The target was an (S)-ureidoglycine aminohydrolase cupin domain-containing protein from unclassified Spirochaetota.

Target sequence: MDRISVEKLNRGEREVKGIDTWDIWEKEPSEFDWSYVDEEHCYIIEGLARIETADGTVEIKKGDYVVFPVGLKCKWKVIKRIKKYFRFE

Starting antibody Fv, with heavy (HC) and light (LC) chains each numbered sequentially: VH: QVQLVQSGAEVKKPGSSVKVSCEASGVSLLSYAYSWVRQAPGQGLEWMGGIILIFDTTNYAQKFQGRVTITADGLTSTVYMELSRLRSEDTAVYFCARRPVTPGGISSKNAIWGQGTMVTVSA VL: DIQMTQSPSSLSASVGDRVTITCRASQSISKYLNWYQQKPGKAPSLLIFSASSLQSGVPSRFSGSGSGTDFTLTISSLQPEDFATYYCQQGYDYRLTFGQGTKVEIK

Structure prediction before any mutation:
């Protein structure tokens, strides 16, 4: 089981991926459990969340490119209203 | 660029059943909720029911409970709607649509729609 | 189930007019309200999501507002291609519950 990947992408990389054409998700501060059955790729437009996993907690925030691997079980903690582009792969 | 392609138009007699398919292009994915929505000539959009693939759960509008069955084939990314005991008022265009299932449950997500399938019920 | 009530059911307008359509939900749906445009023989096309966010490719003359139970779609200067039927749709749960529609016709 792979871990959550967090990185920054330069503008060229974001353009090649077509991130601005992806679906959008927004959420107010809240907590919820989630289990990934498809790999999720997302780019955080604004906000802050902490993702608790069996391997520890990962913080994600504005400007992060994040990959949630298949099989990941986690608890999302949205700290500041979050908005992201996303798609499943 | 994902497209939902529905099966072709059908002409049916009262009392029979119809099964409409909706196939998603591309990789088979489970993080979607599919809905079936119909529109009779000159009428509004009417939600019939849906299936949430990730949870393998179905929900039906009360009006259609007992007549509609929605199923999915995850291997082919195809969702089906079967409507039984057809009557003339079931004449409509039937649309499938899907939305991503997102963490936290509630999302302001746009649906991707199929092209629609005309079902005509006449003697 | 959440009920969506749209007003008016139809209206007549001229090119250049400002058009306002309202939608009321039977319970609070926060900002989870979408607006769709539909032309005859076509599937509905998304205009506005999350009450006020413009879908990619939609002209800026379309705008949405509201939260909770009361929502508004505004077309600031009606164009010939805007004569269509408009639907609000709640996005609060996975049901696609629609208002009854508003037909916008040429005067």
């Amino acid at each position: 089981m792979d871990r959550i990947s967090v990185e920054k992408l330069n503008r060229g990389e974001r353009e090649v991926k077509g991130i601005d054409t992806w679906d959008i998700w927004e959420k107010e501060p809240s907590e919820f459990d989630w289990s990934y059955v498809d790999e999720e790729h997302c780019y955080i437009i604004e906000g802050l969340a902490r993702i608790e996993t069996a391997d520890g907690t990962v913080e994600i925030k504005k400007g992060d490119y994040v990959v949630f691997p298949v099989g990941l079980k986690c608890k999302w903690k949205v700290i500041k209203r979050i908005k992201k582009y996303f798609r499943f792969e | 660029q994902v497209q939902l392609v529905q099966s072709g138009a059908e002409v049916k007699k009262p009392g029979s059943s119809v099964k409409v398919s909706c196939e998603a292009s591309g990789v088979s994915l489970l993080s979607y909720a599919y809905s079936w929505v119909r529109q009779a000539p000159g009428q509004g959009l009417e939600w019939m029911g849906g299936i949430i693939l990730i949870f393998d759960t179905t929900n039906y509008a009360q009006k259609f409970q007992g007549r509609v069955t929605i199923t999915a084939d995850g291997l082919t990314s195809t969702v089906y709607m079967e409507l039984s005991r057809l009557r003339s008022e079931d004449t409509a265009v039937y649309f499938c649509a899907r939305r991503p299932v997102t963490p936290g449950g509630i999302s302001s997500k746009n649906a991707i729609w199929g092209q629609g399938t005309m079902v005509t019920v006449s003697a | 189930d959440i009920q969506m009530t749209q007003s008016p059911s139809s209206l007549s307008a001229s090119v250049g007019d400002r058009v306002t359509i309202t939608c009321r939900a039977s319970q609070s749906i926060s900002k989870y309200l979408n607006w769709y445009q539909q032309k005859p023989g076509k599937a509905p096309s998304l205009l506005i999501f999350s009450a006020s966010s413009l879908q990619s490719g939609v002209p800026s003359r379309f705008s949405g507002s509201g939260s909770g139970t009361d929502f508004t779609l505004t077309i600031s200067s009606l164009q010939p291609e805007d004569f269509a039927t408009y639907y609000c749709q709640q996005g609060y749960d996975y049901r696609l519950t629609f208002g009854q529609g508003t037909k916008v016709e040429i005067k």

All structures and binding outcomes here were predicted from modelled complexes, not measured.

The first design made HC Pro103→Leu in CDR-H3. The proline lay against target Phe32, Trp34 and Trp76, and its backbone hydrogen-bonded to target Trp25. The variant was predicted to associate far less readily than the starting antibody, which remained the working design. No reliable pose emerged. Proline's compact ring probably both fitted this aromatic cluster and held the loop in shape.

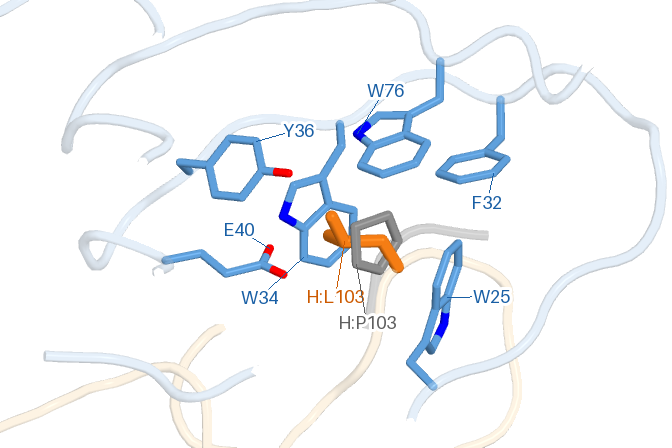
HC Pro103→Leu near target Trp25, Phe32, Trp34 and Trp76, with the old side chain gray, the new one orange and target residues blue. Dashes in these pictures mark polar contacts in a single prediction; only those that persist from model to model count as bonds in the text.

The next design combined HC Leu29→Asp, Pro100→Arg and Thr102→Asp with LC Ser53→Lys. On the target, Leu29 touched Asp38, Phe88 and Glu89, Pro100 touched Phe86, Thr102 met Phe86 and hydrogen-bonded to Trp25, and Ser53 grazed Glu26. Introducing these mutations gave much looser predicted binding. The pose was uncertain, but placing charges against aromatic surfaces may have been costly.

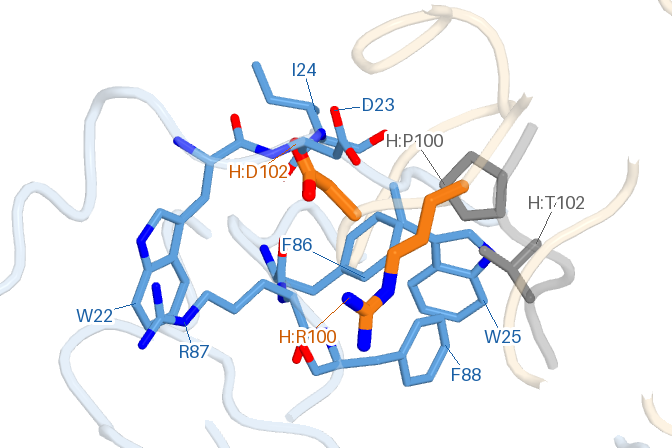
HC Thr102→Asp and Pro100→Arg, overlaid on the earlier pose, near target Trp25, Phe86 and Phe88.

HC Leu30→Met and Tyr32→Lys altered CDR-H1, where the Leu30 backbone bonded to target Asp38 and Tyr32 rested on target Phe88. After these mutations, predicted affinity was far lower, with no dependable pose. Losing a ring-to-ring contact was one possible cause.

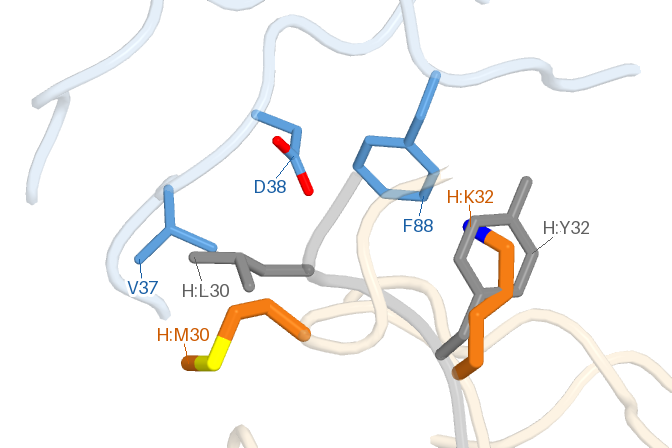
HC Leu30→Met and Tyr32→Lys near target Val37, Asp38 and Phe88.

HC Leu29→Asn and Pro100→Glu replaced side chains that contacted target Phe88 and Phe86, respectively. The pair appeared to compromise modelled binding severely. The complex could not be placed with confidence; polar groups may have been poor partners for the two phenylalanines.

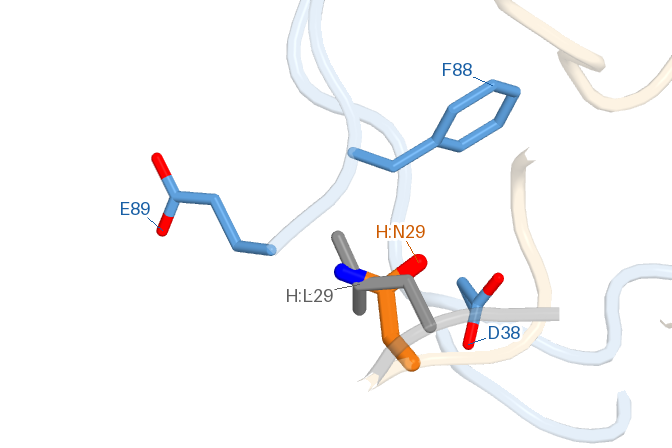
HC Leu29→Asn, overlaid on the earlier pose, near target Asp38, Phe88 and Glu89.

HC Lys109→Arg and Asn110→His changed neighbouring CDR-H3 residues, the first lying against target Asp23 and the second just brushing it. This variant was predicted to associate far less readily than the working design. Without a trustworthy pose, the cause was unclear.

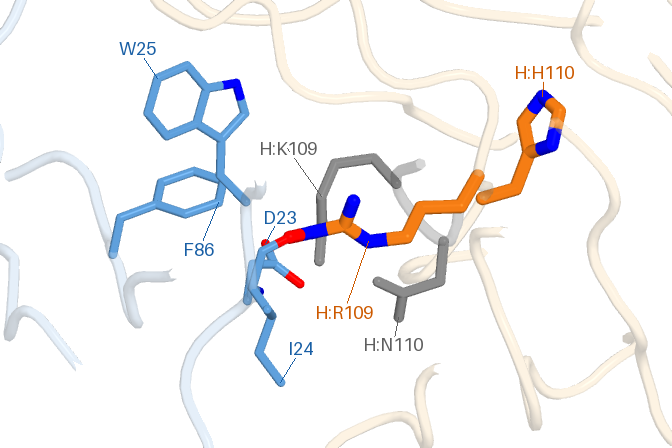
HC Lys109→Arg and Asn110→His near target Asp23, Ile24 and Trp25.

Another design joined HC Leu30→Tyr, Pro100→Phe, Pro103→Ser and Lys109→Leu, at positions contacting target Asp38, Phe86, the cluster around Trp34, and Asp23, respectively. Together they gave much looser predicted binding and no settled pose. Removing both prolines may have left CDR-H3 too flexible.

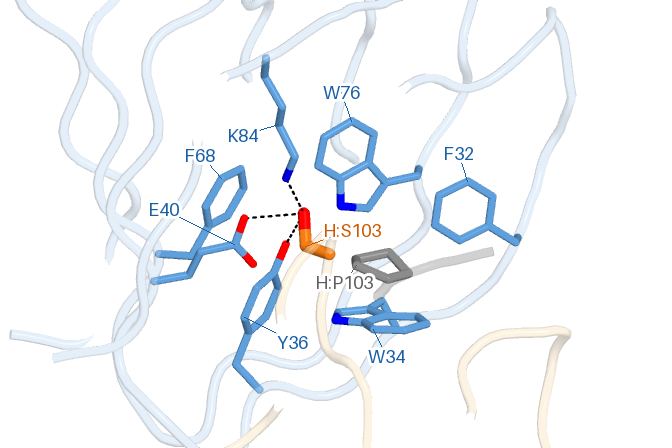
HC Pro103→Ser near target Phe32, Trp34 and Trp76.

HC Leu30→Tyr was then tried alone, at the residue whose backbone bonded to target Asp38. Predicted affinity was lower. Tyr30 only skimmed target Val37 and Asp38, and although HC Ser28 gained a hydrogen bond to Asp38, HC Leu29 lost contact with Asp38 and Phe88. The broad ring probably nudged CDR-H1 out of position.

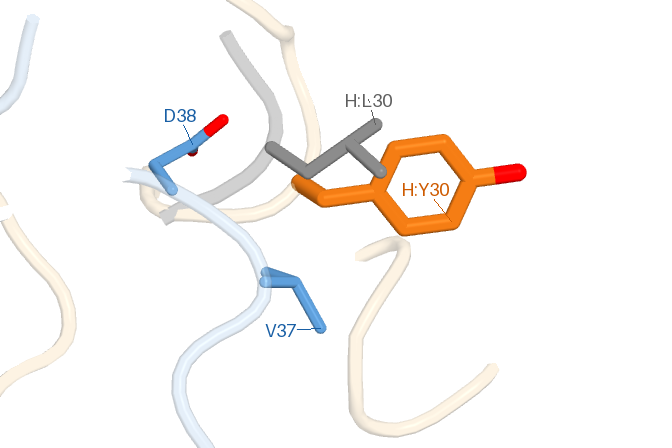
HC Leu30→Tyr beside target Val37 and Asp38.

HC Leu30→Arg, Val101→Lys and Gly104→Tyr came with the framework mutation LC Phe49→Val. The backbones of Leu30 and Gly104 bonded to target Asp38 and Lys27, while Val101 touched target Trp34 and Phe49 touched target Ile24. The set appeared to weaken modelled binding greatly, leaving the pose undetermined. Disrupting two hydrophobic contacts could have contributed.

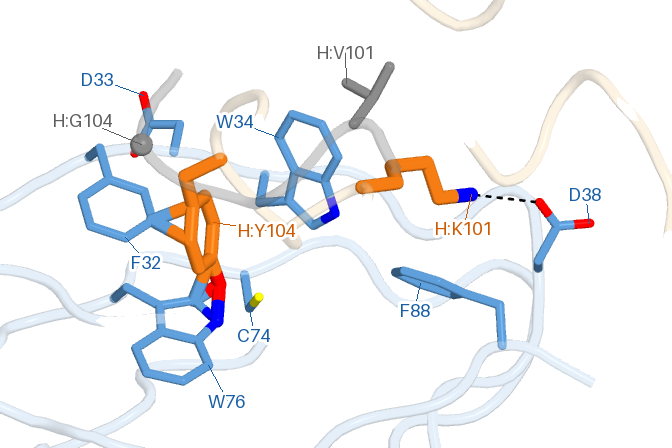
HC Gly104→Tyr and Val101→Lys near target Phe32, Trp34 and Trp76.

HC Tyr32→His, Pro100→Ile, Thr102→Ile and Lys109→Arg changed residues that met target Phe88, Phe86, Trp25 and Asp23, respectively. The variant was predicted to associate far less readily. No credible pose was available to separate the mutations, though loss of the proline's rigidity was again a candidate.

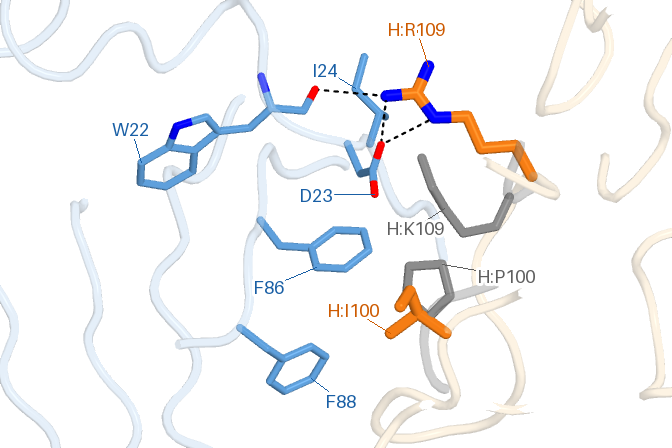
HC Lys109→Arg and Pro100→Ile near target Asp23, Ile24, Phe86 and Phe88.

HC Ser31→Arg and Gly104→Leu enlarged two small residues. Ser31 bonded to target Asp38 through both backbone and side chain and touched target Phe88, while the Gly104 backbone bonded to target Lys27. Introducing them gave much looser predicted binding and an unreliable pose. Either site may have lacked room for so large a replacement.

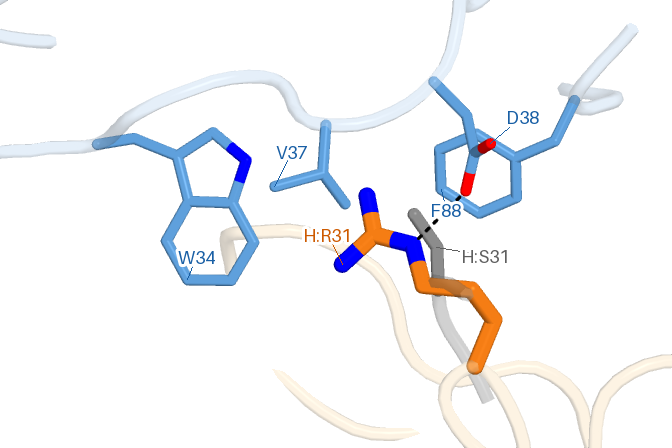
HC Ser31→Arg near target Val37, Asp38 and Phe88.

HC Ser107→Val changed a CDR-H3 residue in only light contact with target Ile24 and Trp25. Predicted affinity was higher, and this became the working design. Val107 made no lasting target contact itself. However, HC Asn110 gained a hydrogen bond to target Asp23 and LC Lys31 a salt bridge to target Glu26, while HC Gly104 lost its bond to target Lys27. Valine favors an extended backbone and may have acted by reshaping the loop.

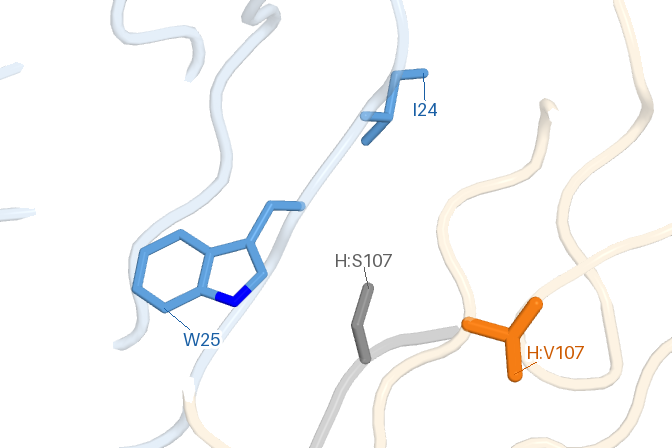
HC Ser107→Val beside target Ile24 and Trp25.

HC Leu30→Arg and Lys109→Arg were added to that design. The Leu30 backbone still bonded to target Asp38, and Lys109 now bonded to the target Trp22 backbone and lay against Asp23 and Ile24. The pair appeared to boost modelled binding and was carried forward. Arg30 kept the Asp38 bond, while Arg109 stayed on Ile24 and reached the target Asp20 backbone. Arginine's reach may have helped, though neither mutation was isolated. Both had appeared in unsuccessful combinations, so their effects probably depended on context.

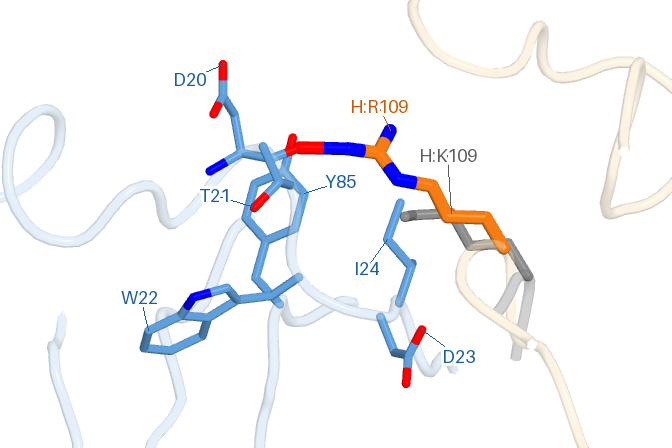
HC Lys109→Arg near target Asp20, Trp22, Asp23 and Ile24.

HC Tyr32→Phe, Pro103→Phe and Arg109→Glu were combined with LC Lys31→Val. On the target, Tyr32 touched Phe88, Pro103 met Trp25, Phe32 and Trp34, Arg109 contacted Asp20 and Ile24, and Lys31 paired with Glu26 while sitting near the like-charged Arg81. The variant was predicted to associate far less readily, and its pose was unresolved. Besides losing the proline, it removed two positive charges and added a negative one beside acidic target residues, all plausible liabilities.

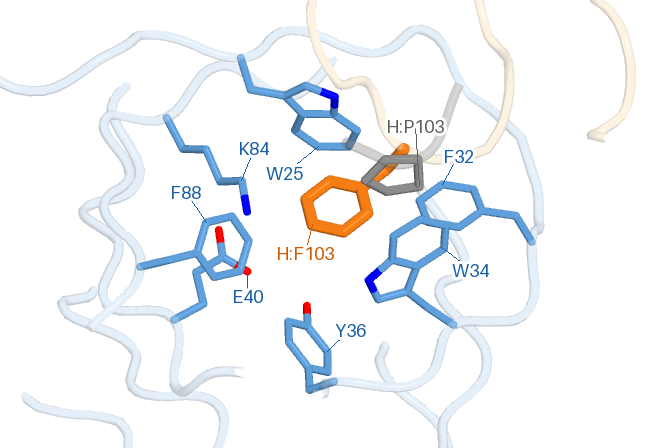
HC Pro103→Phe near target Trp25, Phe32 and Trp34.

HC Ser31→Asn, Thr102→Met, Gly105→Tyr and Ala111→Ile followed. Ser31 contacted target Asp38 and Phe88, Thr102 lay on target Trp25 and Phe86, Gly105 grazed target Trp25 and Lys27, and Ala111 had no stable contact. Introducing them gave tighter predicted binding and a new working design.

Met102 reached target Trp25, Phe32, Trp34 and Trp76, and Tyr105 formed a backbone-to-backbone hydrogen bond with target Glu26. Asn31 kept a bond to Asp38 and the Phe88 contact, while Ile111 stayed clear of the target. HC Ile106 gained contact with target Trp25 and Phe86, and HC Pro100 with Phe88, although HC Leu29 lost its contacts. Flexible, nonpolar methionine plausibly filled the aromatic cluster better than threonine, but the credit belonged to the set.

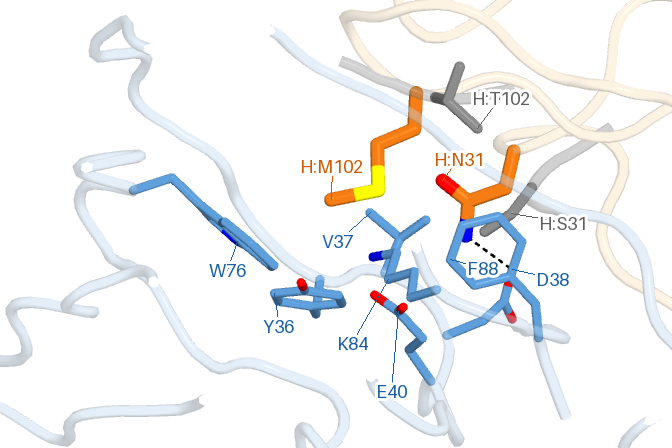
HC Thr102→Met and Ser31→Asn near target Asp38, Trp76 and Phe88.

HC Phe55→Tyr changed a CDR-H2 residue resting on target Trp34, and HC Ser108→Tyr one that brushed target Asp23. Predicted affinity was about the same, and the working design was kept. Each tyrosine touched its partner only lightly. HC Leu29 and Arg30 regained contacts with target Asp38, while HC Ile106 left target Trp25, so gains and losses may have cancelled.

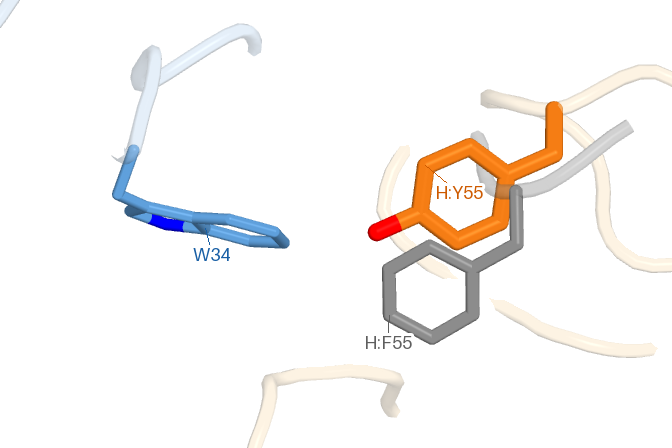
HC Phe55→Tyr beside target Trp34.

HC Tyr105→Gly and Arg109→Met came next. Tyr105 bonded to the target Glu26 backbone, while Arg109 bonded to target Asp20, Trp22 and Asp23 and lay against Thr21 and Ile24. The pair appeared to compromise modelled binding severely. The pose shifted: Gly105 made no consistent contact, Met109 only skimmed target Ile24 and Glu26, and HC Met102 moved from target Phe32, Trp34 and Trp76 toward Phe86 and Phe88. The lost hydrogen bonds had probably kept CDR-H3 aligned.

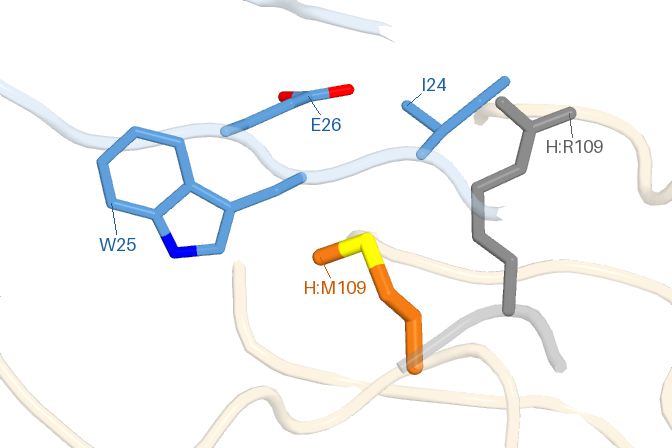
HC Arg109→Met near target Ile24, Trp25 and Glu26, with the old binder overlaid on the new pose.

HC Arg30→Gly and Met102→Pro shortened two side chains, one now resting on target Val37 and the other in the aromatic cluster. The variant was predicted to associate far less readily. Gly30 only grazed target Val37 and Asp38, although HC Asn31 gained contacts there. Pro102 touched target Trp25, Trp34 and Phe86 but missed Phe32 and Trp76, suggesting that methionine's length mattered.

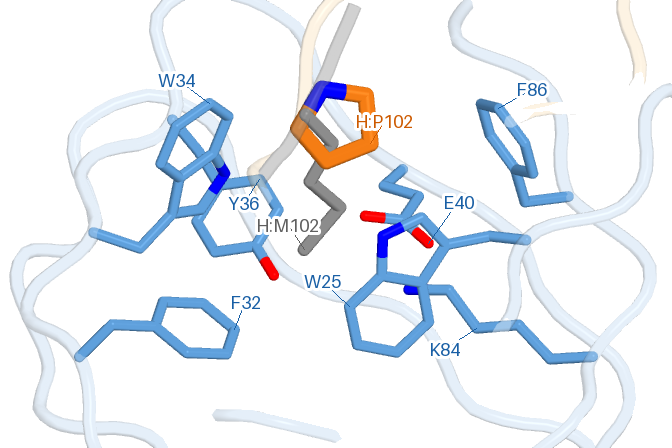
HC Met102→Pro near target Trp25, Phe32, Trp34 and Phe86.

The best design overall carried HC Leu30→Arg, Ser31→Asn, Thr102→Met, Gly105→Tyr, Ser107→Val, Lys109→Arg and Ala111→Ile. It was predicted to bind far better than the starting antibody, with a confidently modelled interface.

Final sequence: VH: QVQLVQSGAEVKKPGSSVKVSCEASGVSLRNYAYSWVRQAPGQGLEWMGGIILIFDTTNYAQKFQGRVTITADGLTSTVYMELSRLRSEDTAVYFCARRPVMPGYIVSRNIIWGQGTMVTVSA VL: DIQMTQSPSSLSASVGDRVTITCRASQSISKYLNWYQQKPGKAPSLLIFSASSLQSGVPSRFSGSGSGTDFTLTISSLQPEDFATYYCQQGYDYRLTFGQGTKVEIK

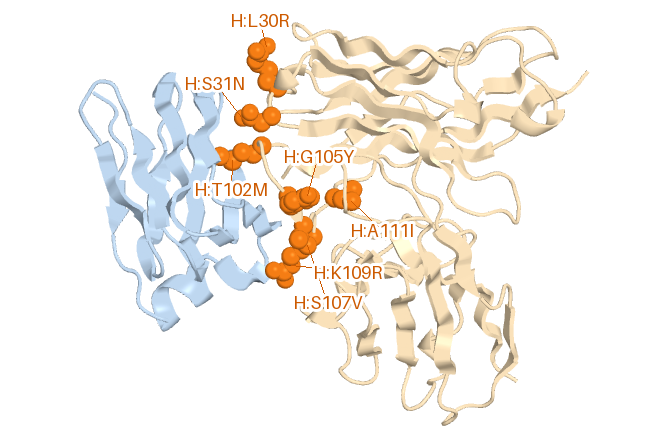
The final complex, with the target pale blue, the binder pale orange and the mutated side chains as orange spheres.

The predictions favored a CDR-H3 that covered the target's aromatic surface with nonpolar side chains: a long, flexible methionine at HC 102 and proline at HC 103 against the Trp25, Phe32, Trp34 and Trp76 cluster, and HC Pro100 and Ile106 on Phe86. They also favored hydrogen bonds along target Asp20 to Glu26, made by the backbones of HC Pro103, Tyr105 and Val107 and by the polar HC Arg109 and Asn110. Around this core, small, polar HC Asn31 met target Asp38, LC Lys31 and Tyr32 met target Glu26, and hydrophobic HC Ile54, HC Phe55 and LC Phe49 covered target Trp34, Val37 and Ile24.

The clearest mutations to avoid, each tested alone, were HC Pro103→Leu and Leu30→Tyr. On the weaker evidence of combinations, the predictions also disfavored replacing HC Pro100 or Tyr32, enlarging HC Gly104, shortening HC Met102, removing the positive charge at HC 109, and placing charges against the target's aromatic rings.